# Nanobody design review: the DUF6894 domain-containing protein of Methylobacterium soli

The target is a DUF6894 domain-containing protein from Methylobacterium soli.

Target sequence: MPRYTFTVVFGTEAVEQPFVRSLGDADAAWQAARVMIRELMTATADARLISAAMIVTDAAGEIVFELPFAEVMT

Starting nanobody (VHH), numbered sequentially along the chain: EVQLVESGGGLVQAGGFLRLSCELRGSTFSSGIMAWFRQAPGKEREFVAGMGITTYYAEFVKGRFTISRDNAKSTVYLQMSSLKPEDTAIYFCARSSRGFIGRRPGYYDYWGRGTQVTVSS

Computed backbone of the complex, before any changes:
């Protein structure tokens, strides 16, 4: 299964250790990212997260998608 | 209705400059990805540049083109410099509403009609 790296950023700066998951395809990674964002927002009282985004790259380091936290929470 | 309206194409001499514009209508501009692709006759569409949180450029661009945005005008730009005859193509604006970005045209769910750029030698 393809490997994806999930990095939380503010602007271009990473703020946490990346998450790494093996998933079936880019759509699976996109759905997983939405779940991860909801869990982070629920578990963390960090108000900065509403302005954060998740950057997802494939095993080659190529970008696959960007997902702003605010878009998931609406 | 989401619409992408390109402008700014034309005929220019090698070494010249052009600025392409793409106005997004019918959706929130600040969400999603905007990108430029190009297609020369007999070739497949190829990624030129994309913009989300940061900017992404194809290798062949290497400092000659700059993607930028004006949120107040819901417009993304491609500033083209040091133009070469091999840059001759129809340039398309594209949008990925789910945030996918990259070289694959299938990542993008909305496309403009294109604007012709012709670079004479």
């Amino acid at each position: 299964m393809p490997r994806y790296t999930f990095t939380v950023v503010f602007g271009t700066e990473a703020v946490e250790q990346p998450f790494v998951r093996s998933l079936g395809d880019a759509d699976a990674a996109w759905q997983a990212a939405r779940v991860m964002i909801r869990e982070l927002m629920t578990a963390t009282a960090d108000a900065r997260l509403i302005s954060a985004a998740m950057i997802v790259t494939d095993a080659a380091g190529e970008i696959v998608f960007e997902l702003p936290f605010a878009e998931v929470m609406t | 209705e989401v619409q992408l309206v390109e402008s700014g194409g034309g005929l220019v001499q090698a070494g010249g400059f052009l600025r392409l514009s793409c106005e997004l209508r019918g959706s929130t501009f600040s969400s999603g990805i905007m990108a430029w692709f190009r297609q020369a006759p007999g070739k497949e569409r190829e990624f030129v540049a994309g913009m989300g949180i940061t900017t992404y450029y194809a290798e062949f661009v290497k400092g000659r083109f700059t993607i930028s945005r004006d949120n107040a005008k819901s417009t993304v730009y491609l500033q083209m410099s040091s133009l070469k005859p091999e840059d001759t193509a129809i340039y398309f604006c594209a949008r990925s509403s789910r945030g996918f970005i990259g070289r694959r045209p299938g990542y993008y769910d909305y496309w403009g009609r294109g604007t012709q750029v012709t670079v004479s030698s």

All structures and effects on binding described here are computed predictions, not measurements.

## CDR3 and CDR2 around target Glu66

The first design, Arg98Asn/Gly99Arg in CDR3, greatly underperforms the starting nanobody in silico, so the start remains the reference, the best design so far. In the reference, binder Arg98 forms a salt bridge with target Asp27 and meets target Trp30 through packing and a backbone hydrogen bond. Binder Gly99 pairs backbone to backbone with target Glu66. The variant cannot be placed reliably on the target. Asparagine lacks arginine's charge and reach, and a large side chain at 99 may obstruct the pairing, but the two effects cannot be separated.

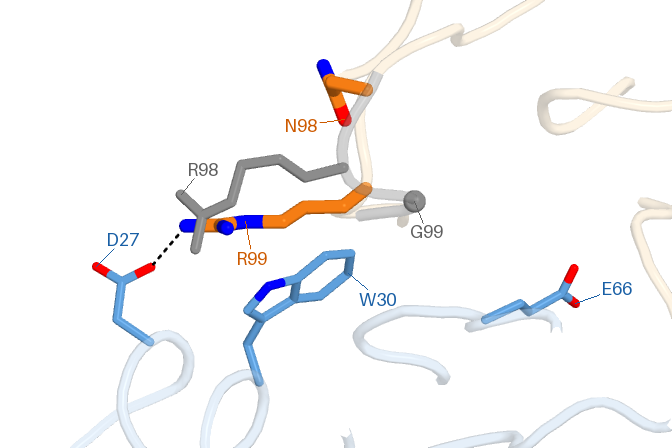
Arg98Asn/Gly99Arg beside target Asp27, Trp30 and Glu66, with old side chains in gray, new ones in orange and target residues in blue. The close-ups each come from a single predicted structure, whose polar contacts are dashed; only those that persist from model to model count as bonds in the text.

Gly52Arg in CDR2 underperforms by a wide margin. Binder Gly52 only grazes target Glu66, and with arginine there the binding mode becomes uncertain. A positive charge near a glutamate looks attractive, but there may be no room for the side chain that carries it.

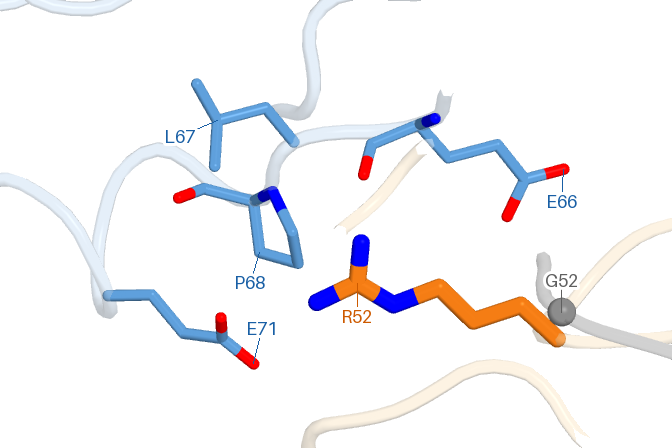
Gly52Arg overlaid on the reference pose, near target Glu66, Leu67, Pro68 and Glu71.

With Ile53Pro/Tyr56Ser, the design falls far below the reference. Binder Ile53 rests against target Glu66 and makes a backbone hydrogen bond to it, while binder Tyr56 lies against target Ile63 and Glu66 and hydrogen-bonds to the latter. No dependable complex emerges for the variant. Proline has no backbone NH to donate and serine is too short to replace the aromatic ring, so either substitution could be responsible.

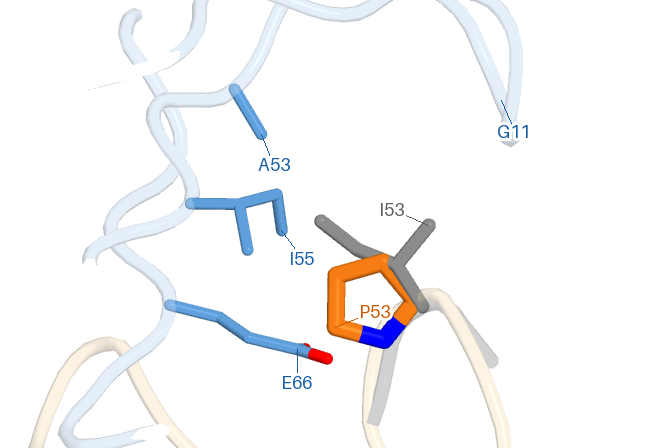
Ile53Pro overlaid on the reference pose, with target Gly11, Ala53, Ile55 and Glu66.

## CDR1 and the contacts along target Ile63 to Glu66

Gly32Ala in CDR1 outperforms the reference in silico and is carried forward. Binder Gly32 brushes target Glu71, whereas alanine makes no consistent target contact. Elsewhere, binder Ile101 gains packing against target Glu66 and binder Tyr107 against target Val64, while binder Thr54 loses its contact with target Thr12. The benefit is probably indirect: alanine restricts backbone freedom and may help position the neighboring loops.

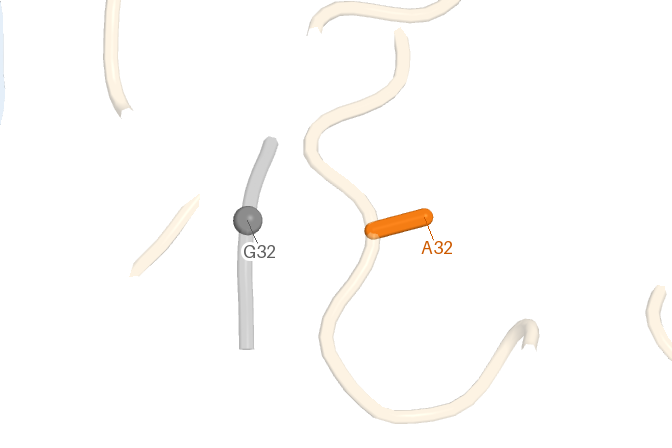
Gly32Ala, with no target residue close enough to be drawn.

Tyr56Phe, made on the new reference, underperforms it heavily. Phenylalanine keeps the ring that lies against target Ile63 and Glu66 but lacks the hydroxyl, and the nanobody's placement is no longer well defined. This suggests that the hydrogen bond to Glu66 is an important part of what tyrosine provides.

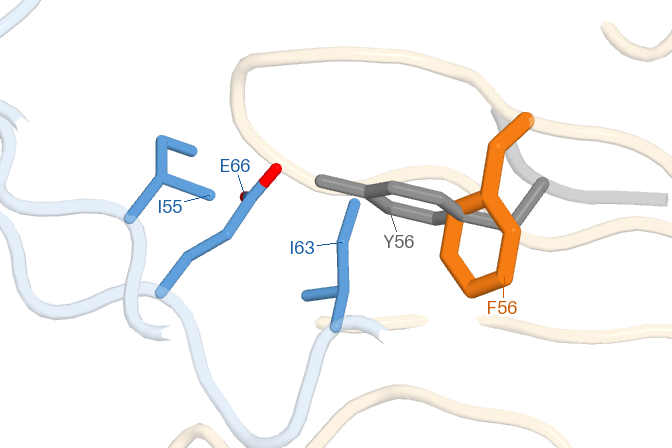
Tyr56Phe beside target Ile55, Ile63 and Glu66.

Tyr56Glu also falls far short in silico. It yields no trustworthy model of the complex. Glutamate gives up the aromatic surface that meets target Ile63 and would probably repel target Glu66, tyrosine's hydrogen-bond partner.

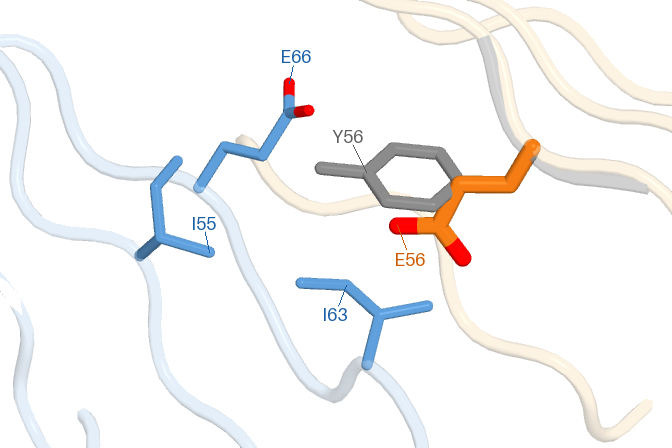
Tyr56Glu overlaid on the reference pose, with target Ile55, Ile63 and Glu66.

The design carrying Ile33Asn/Tyr107Trp outperforms the reference and replaces it, so both substitutions join Gly32Ala. Binder position 33 in CDR1 only skims target Glu66, before and after. In CDR3, Trp107 keeps tyrosine's packing against target Val64 and also reaches target Ala26 on a helix, and binder Thr54 regains target Thr12. A larger ring spanning these nonpolar side chains is a plausible source of the gain, although neither substitution is tested alone.

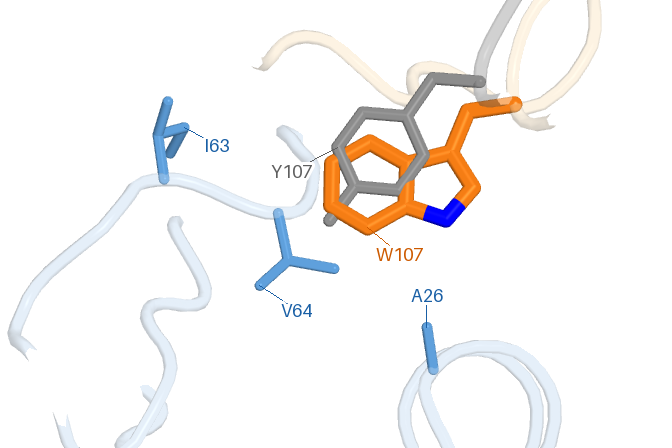
Tyr107Trp with target Ala26, Ile63 and Val64.

## Charged and polar contacts at target Glu62, Glu66 and Asp27

Arg103Tyr in CDR3 greatly underperforms the updated reference. There, binder Arg103 packs against Glu62 in a target loop and forms a salt bridge with it. Tyrosine preserves the packing but cannot pair charges, and binder Thr54 loses target Thr12. The salt bridge is the likelier explanation, since the Gly32Ala design improves despite losing the same Thr12 contact.

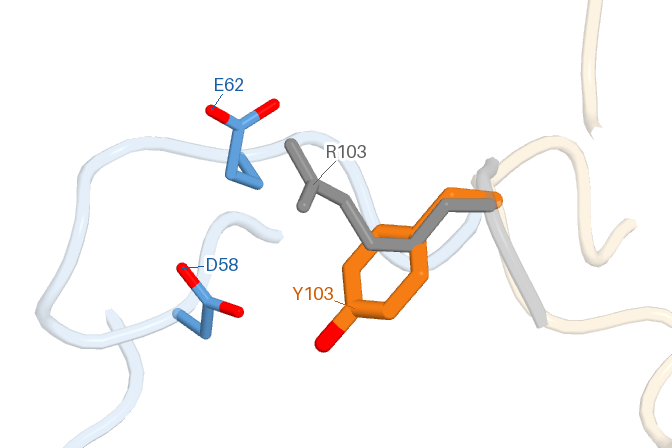
Arg103Tyr near target Asp58 and Glu62.

Tyr56Phe, now tried with Asn33 and Trp107 in place, again underperforms by a large margin. The reference tyrosine still contacts target Ile63 and hydrogen-bonds to target Glu66, while the phenylalanine variant has no reliable position on the target. The added CDR3 packing apparently cannot compensate for the missing hydroxyl.

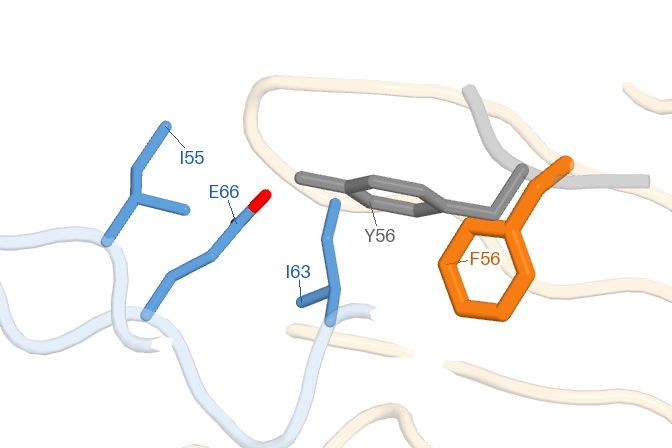
Tyr56Phe with target Ile55, Ile63 and Glu66.

In silico, Arg98Tyr performs far worse than the reference. Its binding mode is unresolved. Tyrosine could in principle lie against target Trp30 as arginine does, but it cannot form the salt bridge to target Asp27, which points to a need for more than packing at this position.

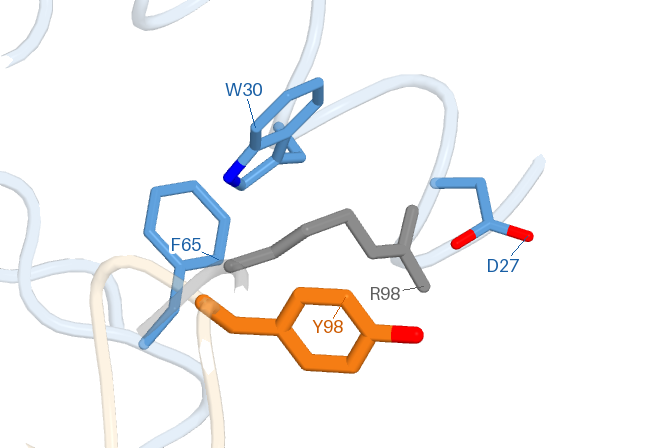
Arg98Tyr overlaid on the reference pose, with target Asp27, Trp30 and Phe65.

Combining Ile53Tyr/Arg103Asn gives a design that underperforms severely. No convincing arrangement of the two proteins is found. Tyrosine may be too bulky where binder Ile53 meets target Glu66, and asparagine removes the charge that pairs with target Glu62. Given the Arg103Tyr result, the change at 103 might suffice, so little can be concluded about tyrosine at 53.

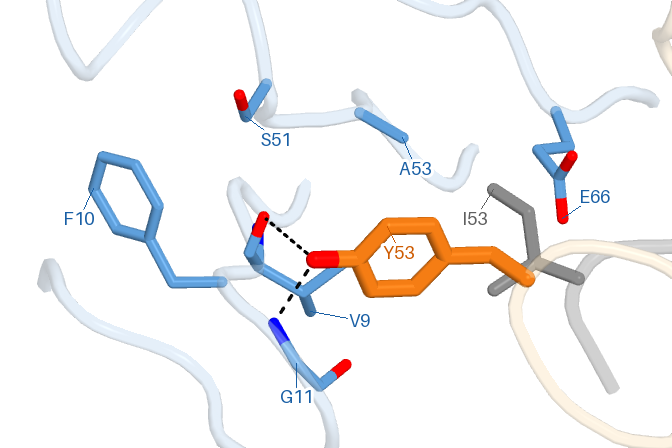
Ile53Tyr among target Val9, Phe10, Gly11, Ser51, Ala53 and Glu66.

## CDR3 along target Glu62 to Glu66

Ile101Val underperforms the reference by a wide margin. Like isoleucine, valine pairs its backbone with target Val64 and packs against target Glu66, and the only contact lost is between binder Thr54 and target Thr12. The contacts do not explain so large a penalty for removing one carbon.

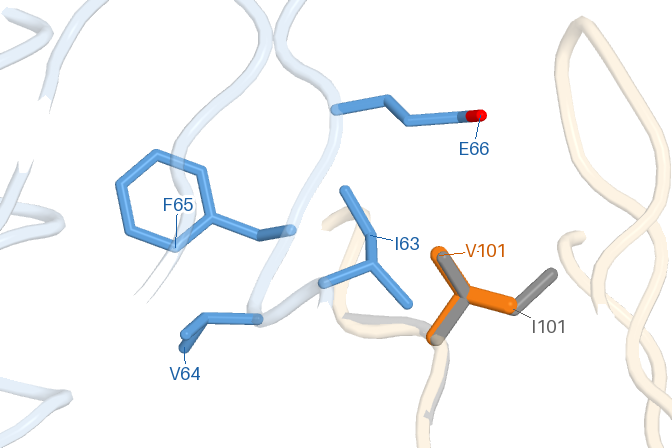
Ile101Val alongside target Ile63, Val64, Phe65 and Glu66.

The Arg103Glu design lands far below the reference in silico. It replaces the salt-bridge partner of target Glu62 with a like charge, and the complex can no longer be modelled with confidence. Repulsion is a reasonable inference, and every substitution tried at binder position 103 is consistent with a preference for positive charge.

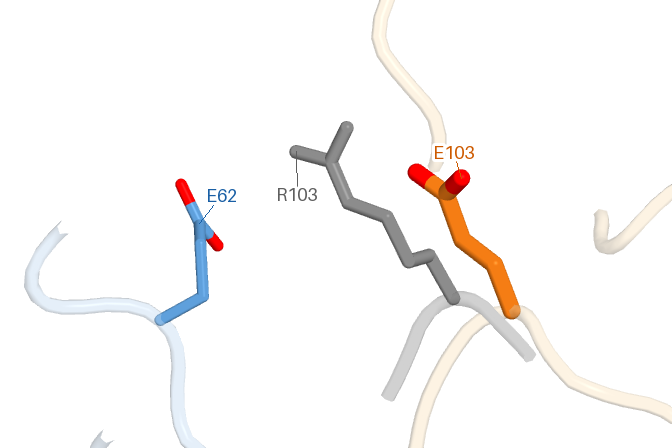
Arg103Glu beside target Glu62.

## The loop backbones beside target Glu66

Ile53Met/Tyr56Gln greatly underperforms the reference. Binder Met53 retains the packing and backbone hydrogen bond to target Glu66 and adds contact with target Ala53. Binder Gln56 stays against target Ile63 and hydrogen-bonds to its backbone, but loses tyrosine's contacts with Glu66. Binder Thr54 trades target Thr12 for packing against Ile63 and hydrogen bonds to Glu66. New contacts therefore do not guarantee a better design. Losing the Tyr56 interaction would fit the other results at that position, though methionine may contribute too.

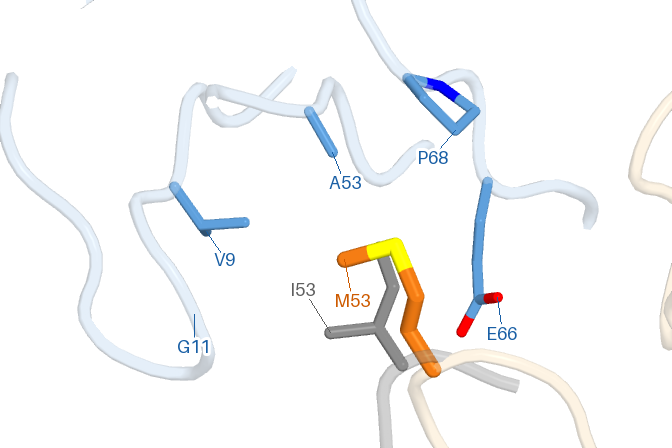
Ile53Met with target Val9, Gly11, Ala53, Glu66 and Pro68.

With Gly52Gln, performance in silico drops steeply. The reference glycine makes only glancing contact with target Glu66, and the variant has no well-supported placement. Because neutral glutamine and charged arginine both fare poorly, the likely problem is side-chain bulk or the loss of a backbone shape that glycine permits.

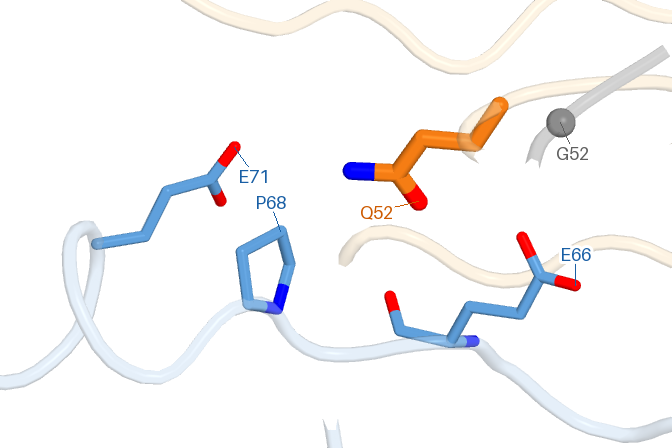
Gly52Gln near target Glu66, Pro68 and Glu71.

Arg98Lys/Gly99Val underperforms heavily, leaving the reference unchanged. How this variant would sit on the target is unclear. Lysine keeps the charge that pairs with target Asp27 but lacks arginine's flat guanidinium group, which may suit target Trp30. Branched valine could disturb the backbone pairing with target Glu66. Since both change together, lysine alone is not ruled out.

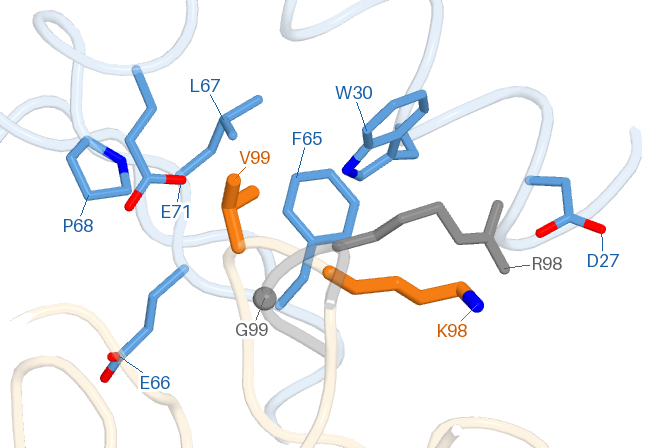
Arg98Lys/Gly99Val overlaid on the reference pose, with target residues including Asp27, Trp30, Phe65 and Glu66.

## The whole interface

The best design overall is Gly32Ala/Ile33Asn/Tyr107Trp. It outperforms the starting nanobody in silico, and its interface is predicted with moderate confidence.

Final sequence: EVQLVESGGGLVQAGGFLRLSCELRGSTFSSANMAWFRQAPGKEREFVAGMGITTYYAEFVKGRFTISRDNAKSTVYLQMSSLKPEDTAIYFCARSSRGFIGRRPGWYDYWGRGTQVTVSS

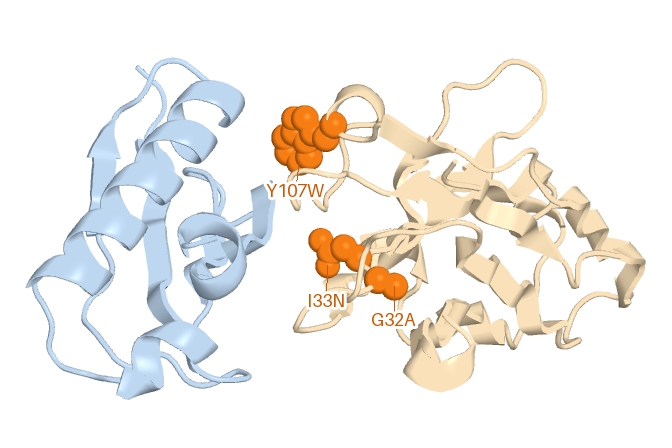
The final complex, with the target in pale blue, the binder in pale orange and the Gly32Ala/Ile33Asn/Tyr107Trp side chains as orange spheres.

The predictions favor a binder whose CDR3 backbone pairs with the target strand, Gly99 with target Glu66 and Ile101 with target Val64. Binder Phe100, never varied here, covers a nonpolar patch of target Ala26, Trp30, Val64 and Phe65. Arginines at binder positions 98 and 103 meet the acidic target residues Asp27 and Glu62. In CDR2, the favored arrangement has nonpolar Ile53 against target Glu66 and a tyrosine at 56, supplying both a ring and a hydroxyl.

The predicted gains come from around this core: alanine at binder position 32, and a larger aromatic at 107 together with asparagine at 33. The predictions argue against long side chains at 52, any tested replacement of Tyr56, shortening Ile101 to valine, and removing the positive charge at 98 or 103. Ile53 and Gly99 change only alongside other residues, so the case for keeping them rests mainly on their modelled contacts.